Designing a minibinder for a Metallosphaera hakonensis endonuclease

A phenylalanine on one of the target's helices is the landmark of this site, which also takes in acidic side chains, loops and the edge of a strand. The target is an endonuclease from Metallosphaera hakonensis, possibly a single domain of it. Every structure and effect on binding described here is a computed estimate, and none has been measured.

Target sequence: MGSMAEEWETDYEEVRLFFKEVLEAERIDLSSMNTFTFKDKEGKFGLKGVTYKINILTAHGKVYLIELKSFANADDVDWFFFKTSVIAKALGFSEPIRMFMAVTATDEALERAKEYGIKMLAADVIEKPKPRRSGGRKLQS

Starting binder, 63 residues: PNKLLKRLLKLFKRLLKKYERYVERGEEDSPKAVKVLENIYRILRMFEKYEKNGEPPRFYRYQ

Predicted complex (target, then binder):
């Protein structure tokens, strides 16, 4: 089936290189990161017949499950949380660290990552237009 | 010098070269080329915002 081999984003490598130096400052070297593909043919851990792709890095006795995207919305974060849960069960990771890095993300994506306990980095945040409010004034700093 | 700005400029240049290759092959209207162009525009808007605000870019981070 054509959908069994999900493709990386067109600009995956460019985004990977962009984030490489950031993670090196946190003692995480993306050069040792490995891609992992898992098909759950029978639905034992997740959705039947779905192929999951994830980046896995082992460093300092910890397992990192990593997503890299040019742009991320809340649905992307939801999917990442779900598939990393499947993969953690399949590979026996009890306490994986989930990391999601996007060049640009919506504010909903960042809020969703916070709700899931996902470490998320973004170089830019796109906020939804809010209804106009003129009643109160709050100091934002 | 701001390291994030330098990284963004390098990413921008790489994506522009990637898009130029699509154009050279006559594939600028393909879904992949359109996606790359969209990402280029997102970075341009980021530069415009940074220039308007006069502040160095910094990562948004949640734990």
């Amino acid at each position: 089936m054509g959908s069994m081999a999900e493709e990386w984003e067109t600009d995956y490598e460019e985004v990977r290189l962009f984030f490489k130096e950031v993670l090196e400052a946190e003692r995480i070297d993306l050069s040792s990161m490995n891609t992992f593909t898992f098909k759950d043919k029978e639905g034992k851990f997740g959705l039947k017949g779905v192929t999951y792709k994830i980046n896995i890095l082992t460093a300092h006795g910890k397992v990192y499950l990593i997503e890299l995207k040019s742009f991320a919305n809340a649905d992307d974060v939801d999917w990442f949380f779900f598939k990393t849960s499947v993969i953690a069960k399949a590979l026996g990771f009890s306490e994986p660290i989930r990391m999601f890095m996007a060049v640009t993300a919506t504010d909903e994506a960042l809020e969703r990552a916070k709700e899931y306990g996902i470490k998320m980095l973004a170089a830019d945040v796109i906020e939804k237009p809010k209804p106009r409010r003129s009643g109160g004034r709050k100091l934002q700093s | 010098p701001n390291k994030l700005l330098k990284r963004l400029l390098k990413l921008f240049k790489r994506l522009l070269k990637k898009y130029e290759r699509y154009v050279e092959r006559g594939e600028e209207d393909s879904p992949k080329a359109v996606k790359v162009l969209e990402n280029i525009y997102r970075i341009l808007r980021m530069f415009e915002k940074y220039e308007k605000n006069g502040e160095p870019p910094r990562f948004y981070r949640y734990q």

The binder's first helix lies against that phenylalanine, the target's Phe18. Its second helix runs from the target's Thr10 and Asp11 across to Asp124, and its C-terminal loop follows the target from Met120 to Val125. Each variant carries a substitution in the binder and is compared with the incumbent, the best design up to that point.

1. What does L8K do to the first helix, where the binder's Leu8 rests against the target's Phe18? Result: Predicted affinity falls sharply, and the variant cannot be placed reliably on the target. Lysine probably fits this nonpolar contact poorly, since burying its charge is costly.

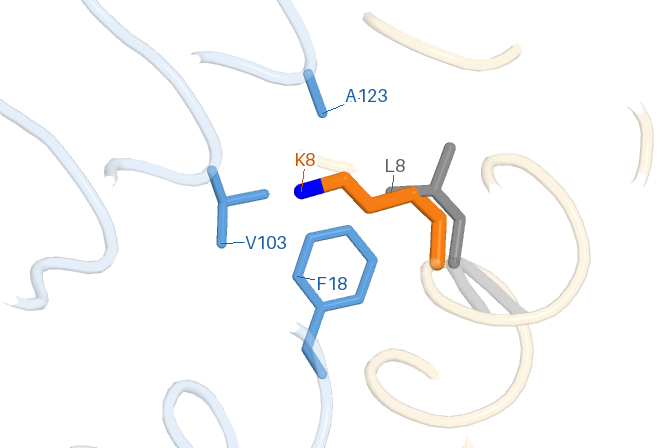
L8K is overlaid on the earlier pose near target Phe18, Val103 and Ala123, with the old side chain in gray, the new one in orange and target residues in blue. These views use one predicted model apiece and draw its polar contacts as dashes; a bond that most other predictions lack is treated as absent in the text.

2. The binder's Arg61, in the C-terminal loop, forms a salt bridge with the target's Glu26 and leans on Leu121. How does R61I fare? Result: The prediction is essentially unchanged, and the incumbent stays. Isoleucine only grazes the target's Met120 and Leu121, while a few contacts shift elsewhere. The salt bridge appears dispensable, perhaps because water competes for it.

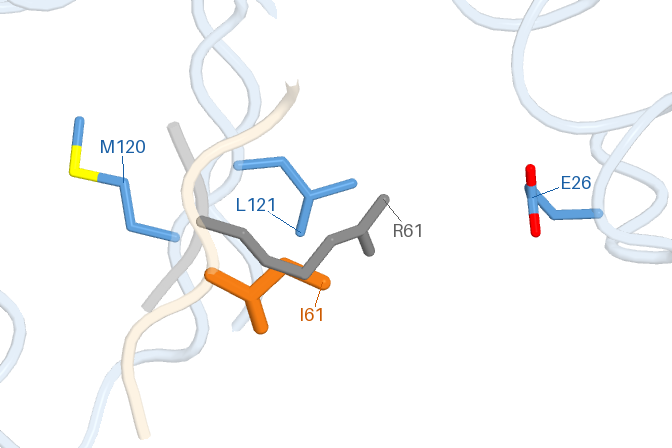
R61I is shown with target Glu26, Met120 and Leu121.

3. What about F59V, at a binder loop residue whose ring touches the target's Phe18, Phe19, Val22, Ala122 and Ala123? Result: The variant comes out far behind in the prediction, with no dependable binding arrangement. Valine is hydrophobic, but it is short and branches next to the backbone, so it may not reach into this patch.

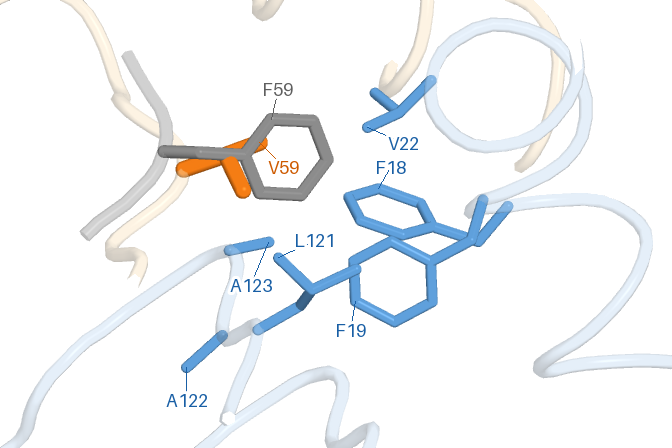
F59V is shown among target Phe18, Phe19, Val22 and Leu121 to Ala123.

4. The binder's Tyr60 makes a backbone-to-backbone hydrogen bond with the target's Ala122 and lies against Asp124 and Val125. What follows from Y60A? Result: The predicted effect is strongly negative, and the complex becomes uncertain. Alanine could still offer the backbone bond, which suggests that the ring is needed to hold the loop against the target.

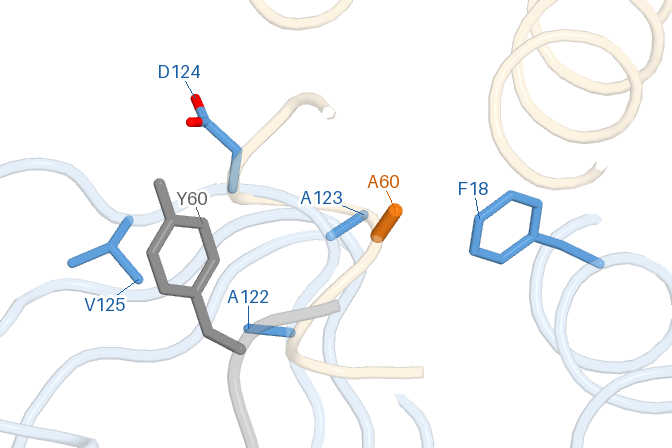
Y60A is set on the earlier pose beside target Phe18 and Ala122 to Val125.

5. On the second helix, the binder's Asn39 hydrogen bonds to the target's Asp11 and Ser70. How does N39K compare? Result: It ranks far lower, and no trustworthy pose emerges. Lysine might seem a natural partner for aspartate, but it is longer than asparagine and cannot accept a hydrogen bond. The compact amide likely suits the spacing here.

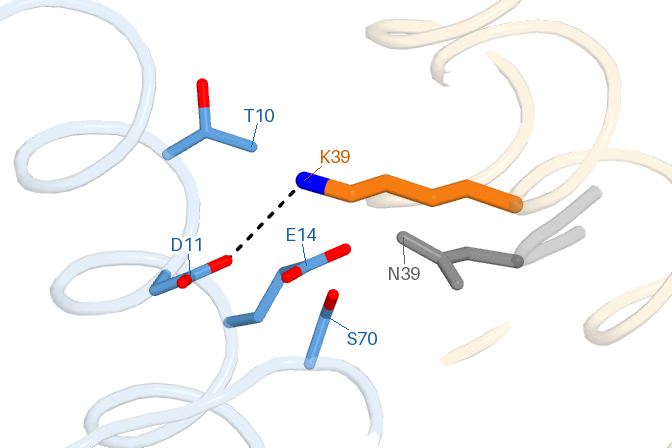
N39K is shown with target Thr10, Asp11, Glu14 and Ser70.

6. What happens with Y60E, which replaces the binder's ring beside the target's Asp124 and Val125 with an acid? Result: Predicted affinity drops steeply, leaving the binder's placement unresolved. Like alanine, glutamate lacks the broad aromatic surface, and its charge may also repel the target's Asp124.

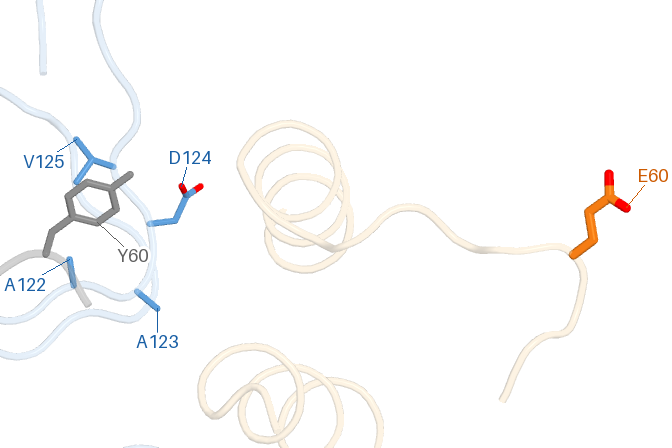
Y60E is overlaid on the earlier pose along target Ala122 to Val125.

7. The binder's Leu4, near the start of the first helix, touches the target's Phe18. What is the effect of L4Y? Result: The variant comes out behind in the prediction. Tyrosine finds no lasting contact with the target, and the binder's Tyr60 trades its contact with the target's Asp124 for one with Leu110. The larger, flatter side chain apparently cannot sit where leucine does.

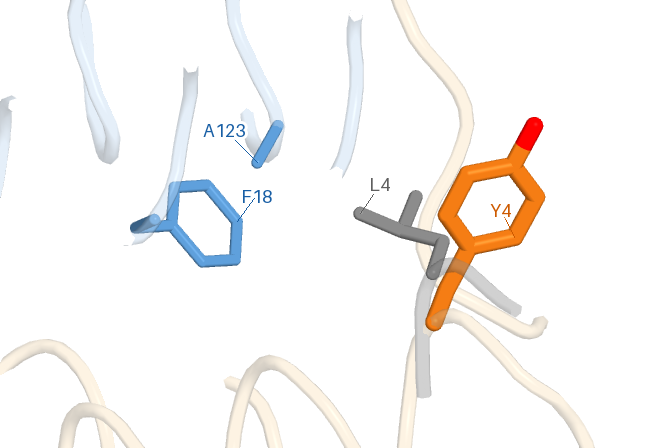
L4Y is shown near target Phe18 and Ala123.

8. How does Q63N affect the binder's C-terminal residue, which only brushes the target's Lys119? Result: The variant ranks about level with the incumbent and is not adopted. Asparagine makes the same glancing contact, so shortening this amide seems to matter little.

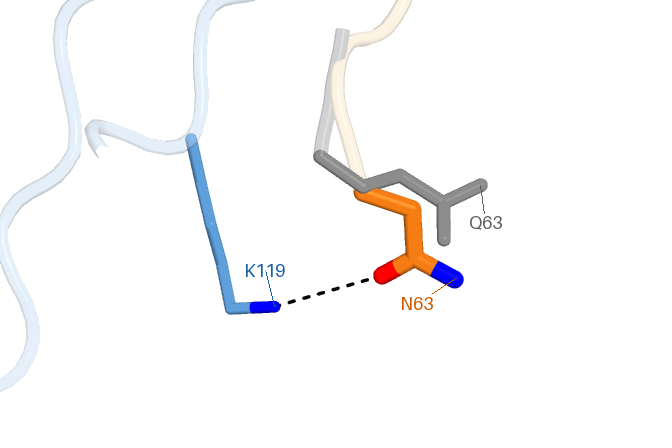
Q63N is shown beside target Lys119.

9. The binder's Leu11, on the first helix, nestles against the target's Glu14, Phe18 and Val103. What does L11V bring? Result: The predicted effect is heavily negative, with no well-defined complex. Valine's shorter reach probably leaves a gap among these residues, and it is also less favorable in a helix.

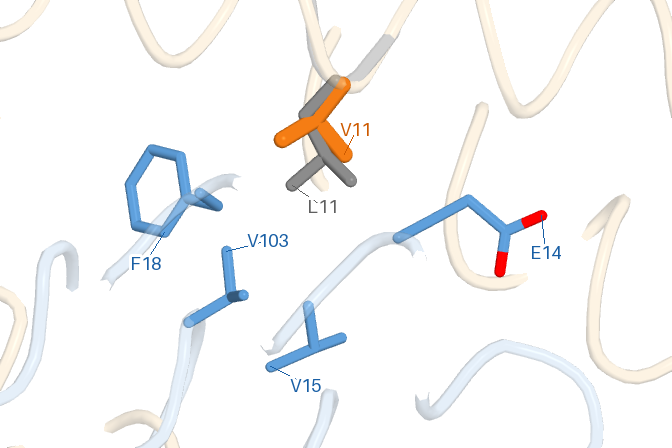
L11V is placed on the earlier pose among target Glu14, Val15, Phe18 and Val103.

10. What comes of R42K, where the binder's Arg42 extends from the second helix to lie on the target's Phe71 and Thr104? Result: The variant ranks much lower, and its docking is unreliable. Since the charge is kept, shape is the likely cause: arginine's flat guanidinium group can rest against an aromatic ring in a way lysine's tip cannot.

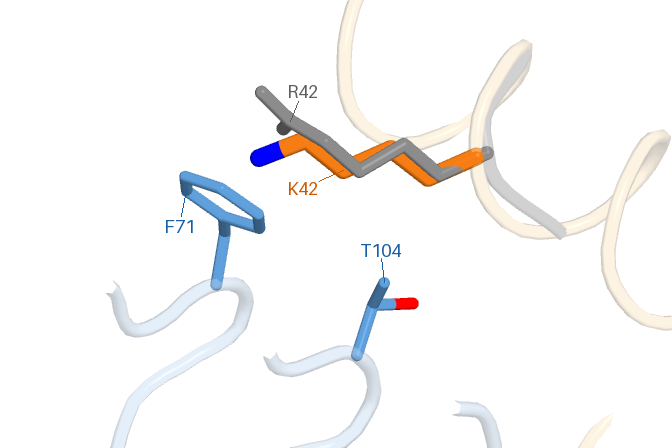
R42K is overlaid on the earlier pose next to target Phe71 and Thr104.

11. How does F59L fare in the patch that the binder's Phe59 covers, formed by the target's Phe18, Phe19, Val22, Ala122 and Ala123? Result: Predicted affinity rises, and this variant becomes the incumbent. Leucine touches the target's Val22 and Leu121 and gives up the ring's other contacts. Meanwhile the binder's Tyr60 settles against the target's Ala122 and Ala123, and its Tyr22 reaches the target's Thr10. Leucine may supply the reach that valine lacks while letting the loop seat better than phenylalanine does.

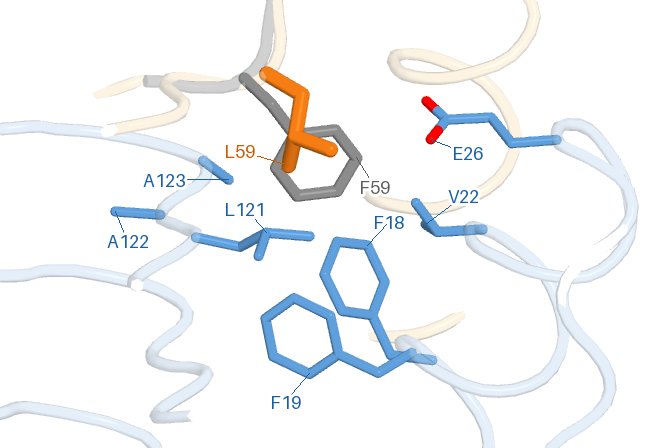
F59L is shown with target Phe18, Phe19, Val22, Glu26 and Leu121 to Ala123.

12. With F59L in place, what does L11Q do to the binder's contact with the target's Glu14, Phe18 and Val103? Result: It comes out well behind in the prediction, by a large margin and without a credible pose. Glutamine has enough length but brings a polar tip into mostly nonpolar surroundings. Taken with valine, this suggests that the position needs both reach and hydrophobicity.

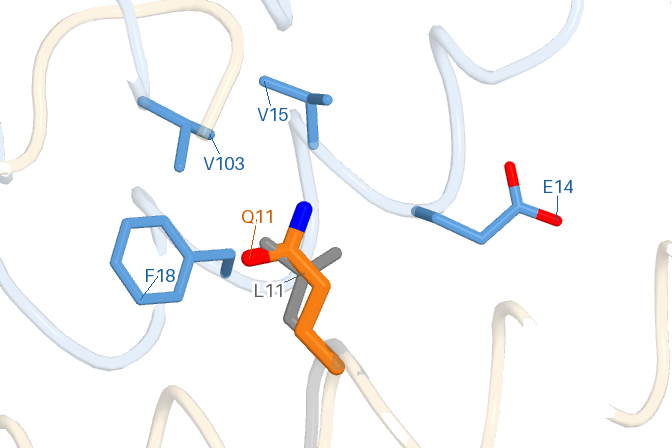
L11Q is set on the earlier pose among target Glu14, Val15, Phe18 and Val103.

13. The binder's Tyr60 now lies along the target from Ala122 to Val125 and keeps its backbone bond to Ala122. What does Y60A do in this setting? Result: Predicted affinity again falls sharply, and the binder has no settled position. The ring seems just as necessary with leucine as its neighbor.

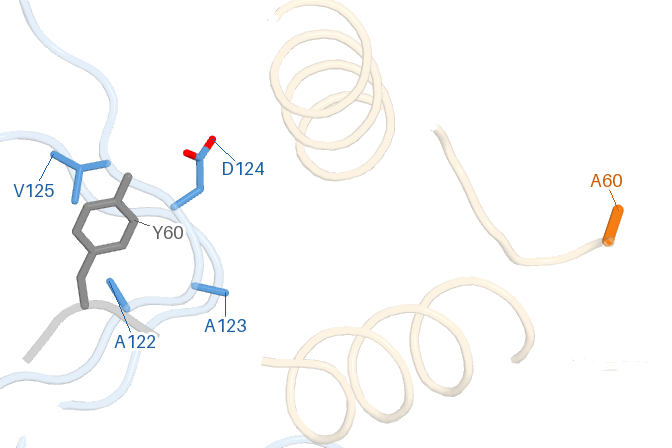
Y60A is overlaid on the earlier pose beside target Ala122 to Val125.

14. What if L8Y puts an aromatic ring where the binder's Leu8 meets the target's Phe18? Result: The variant ranks far lower, and the modelled complex is doubtful. Two rings can pair favorably, but tyrosine may be too bulky here or unable to satisfy its hydroxyl. Like lysine, it departs from leucine in both shape and polarity.

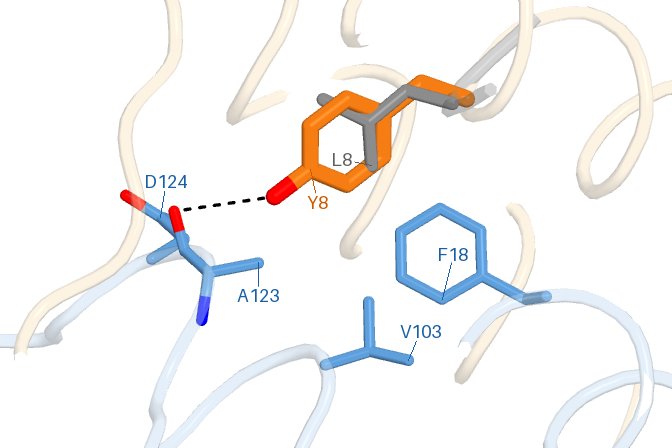
L8Y is shown with target Phe18, Val103, Ala123 and Asp124.

15. The binder's Val36, on the second helix, touches the target's Thr10. What is the effect of V36T? Result: The variant comes out far ahead in the prediction and takes over as incumbent, carrying F59L with it. Threonine sits against the target's Asp11 and hydrogen bonds to it. The binder's Lys18 gains a salt bridge to that same aspartate, and its Lys35 meets the target's Thr10. Some packing is lost, between the binder's Arg14 and the target's Glu14, and between the binder's Lys18 and Tyr22 and the target's Thr10. The likely advantage is that threonine keeps valine's shape while offering a hydroxyl to a nearby carboxylate.

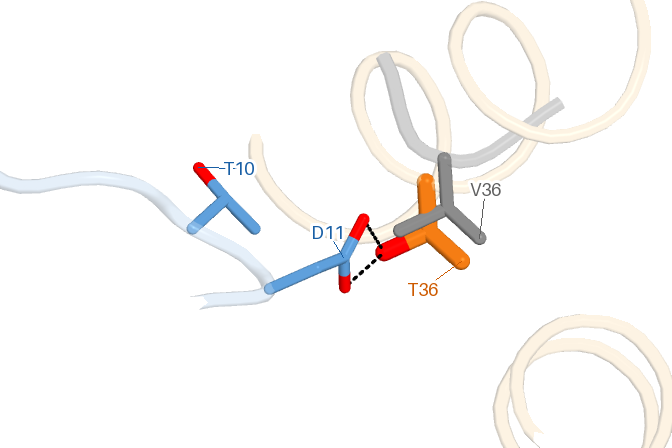
V36T is shown with target Thr10 and Asp11.

16. Late in the second helix, the binder's Lys49 forms a salt bridge with the target's Asp124 and a hydrogen bond to the backbone of Val125. How does K49L compare? Result: The predicted effect is strongly negative, and no convincing pose remains. Leucine can make neither interaction, so a positively charged group appears to be important here.

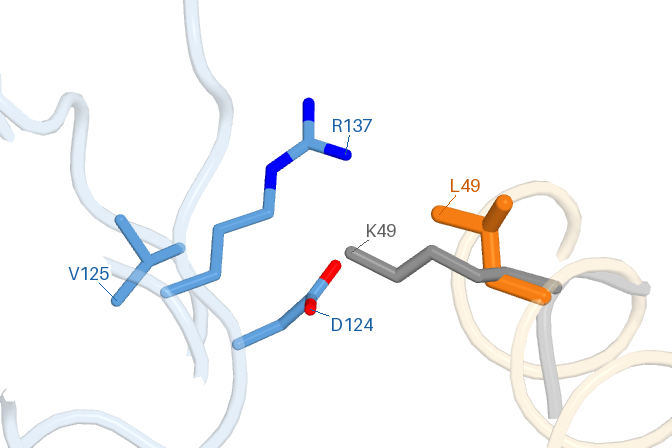
K49L is placed on the earlier pose near target Asp124, Val125 and Arg137.

17. What does L4A do, trimming the binder's Leu4 where it meets the target's Phe18? Result: Predicted affinity falls a long way, and the binder's location becomes unclear. Alanine is probably too small to cover the ring. Since tyrosine also ranks lower, though less severely, leucine's intermediate size seems to be what fits.

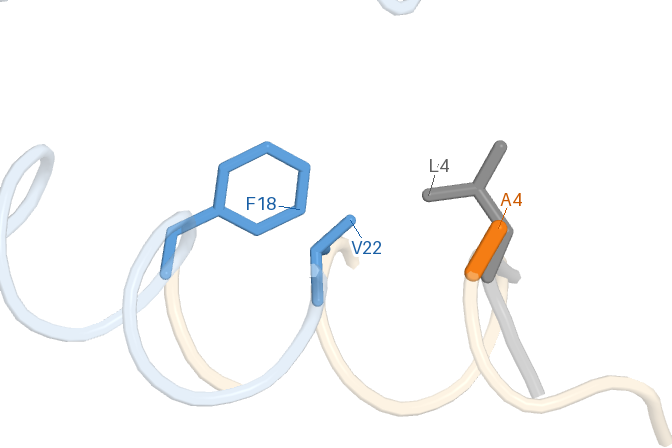
L4A is overlaid on the earlier pose near target Phe18 and Val22.

18. How does L8F fare, setting a ring with no hydroxyl at the binder's Leu8 contact with the target's Phe18? Result: It ranks much lower and yields no reliable complex. Polarity alone therefore cannot explain the losses at this position. The lysine, tyrosine and phenylalanine variants together point to a snug space suited to leucine's shape.

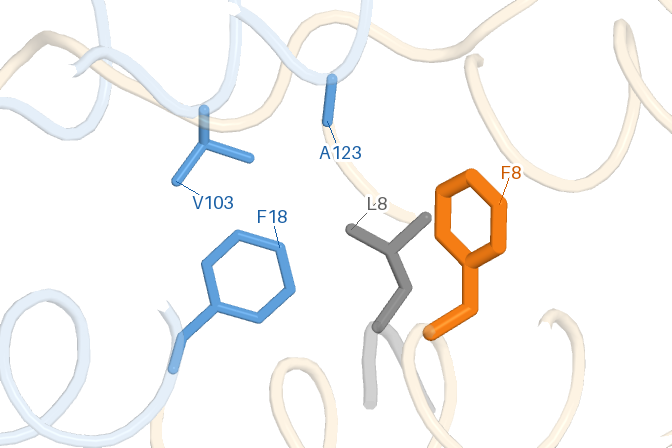
L8F is set on the earlier pose with target Phe18, Val103 and Ala123.

19. What happens with K49R, where the binder's Lys49 pairs with the target's Asp124 and bonds to the Val125 backbone? Result: The variant comes out ahead in the prediction and becomes the incumbent. Arginine keeps the salt bridge but not the backbone bond. Its guanidinium group may engage the carboxylate with better geometry, although the contacts alone do not explain the gain.

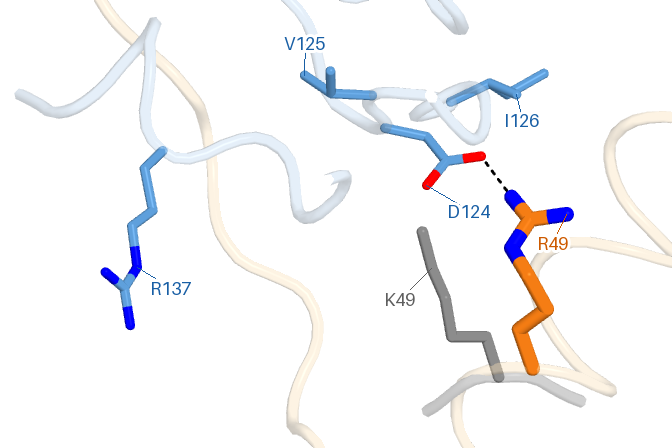
K49R is shown with target Asp124, Val125, Ile126 and Arg137.

The best design overall is V36T+K49R+F59L. It ranks far higher than the starting binder, and its interface is predicted with confidence.

Final binder sequence: PNKLLKRLLKLFKRLLKKYERYVERGEEDSPKAVKTLENIYRILRMFERYEKNGEPPRLYRYQ

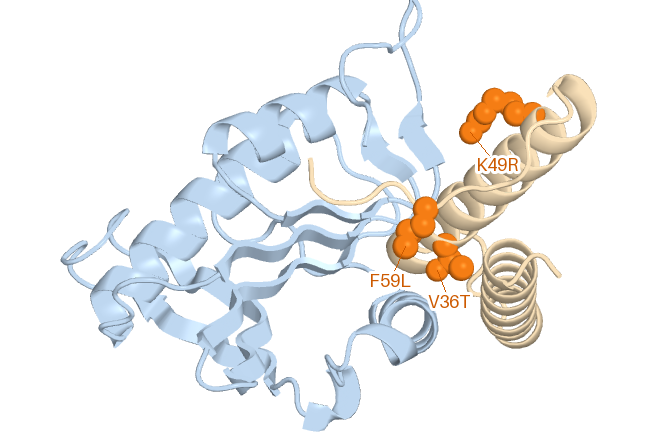
The whole final complex has the target in pale blue and the binder in pale orange, with the side chains that differ from the start as orange spheres.

What does this target want from a binder? Around the target's Phe18, the predictions favor leucines at binder positions 4, 8 and 11. Every alternative tried there ranks lower, whether smaller, aromatic, polar or charged. In the binder's loop they favor leucine at 59, against the target's Val22 and Leu121, over phenylalanine and especially over valine. They also favor keeping the ring of the binder's Tyr60, whose backbone pairs with the target's Ala122.

At the target's Asp11, the predictions favor short hydrogen-bonding side chains, threonine at binder position 36 and asparagine at 39, with the binder's Lys18 supplying a salt bridge. Arginine is preferred to lysine both at binder position 42, against the target's Phe71, and at 49, opposite the target's Asp124. Binder positions 61 and 63 tolerate the one substitution tried at each.

The changes to avoid, by these predictions, are reshaping the leucines around the target's Phe18, removing the ring at binder position 60, putting lysine at 39 or 42, and losing the positive charge at 49. The modelled gains all come from modest changes that keep much of a side chain's character while refining its fit.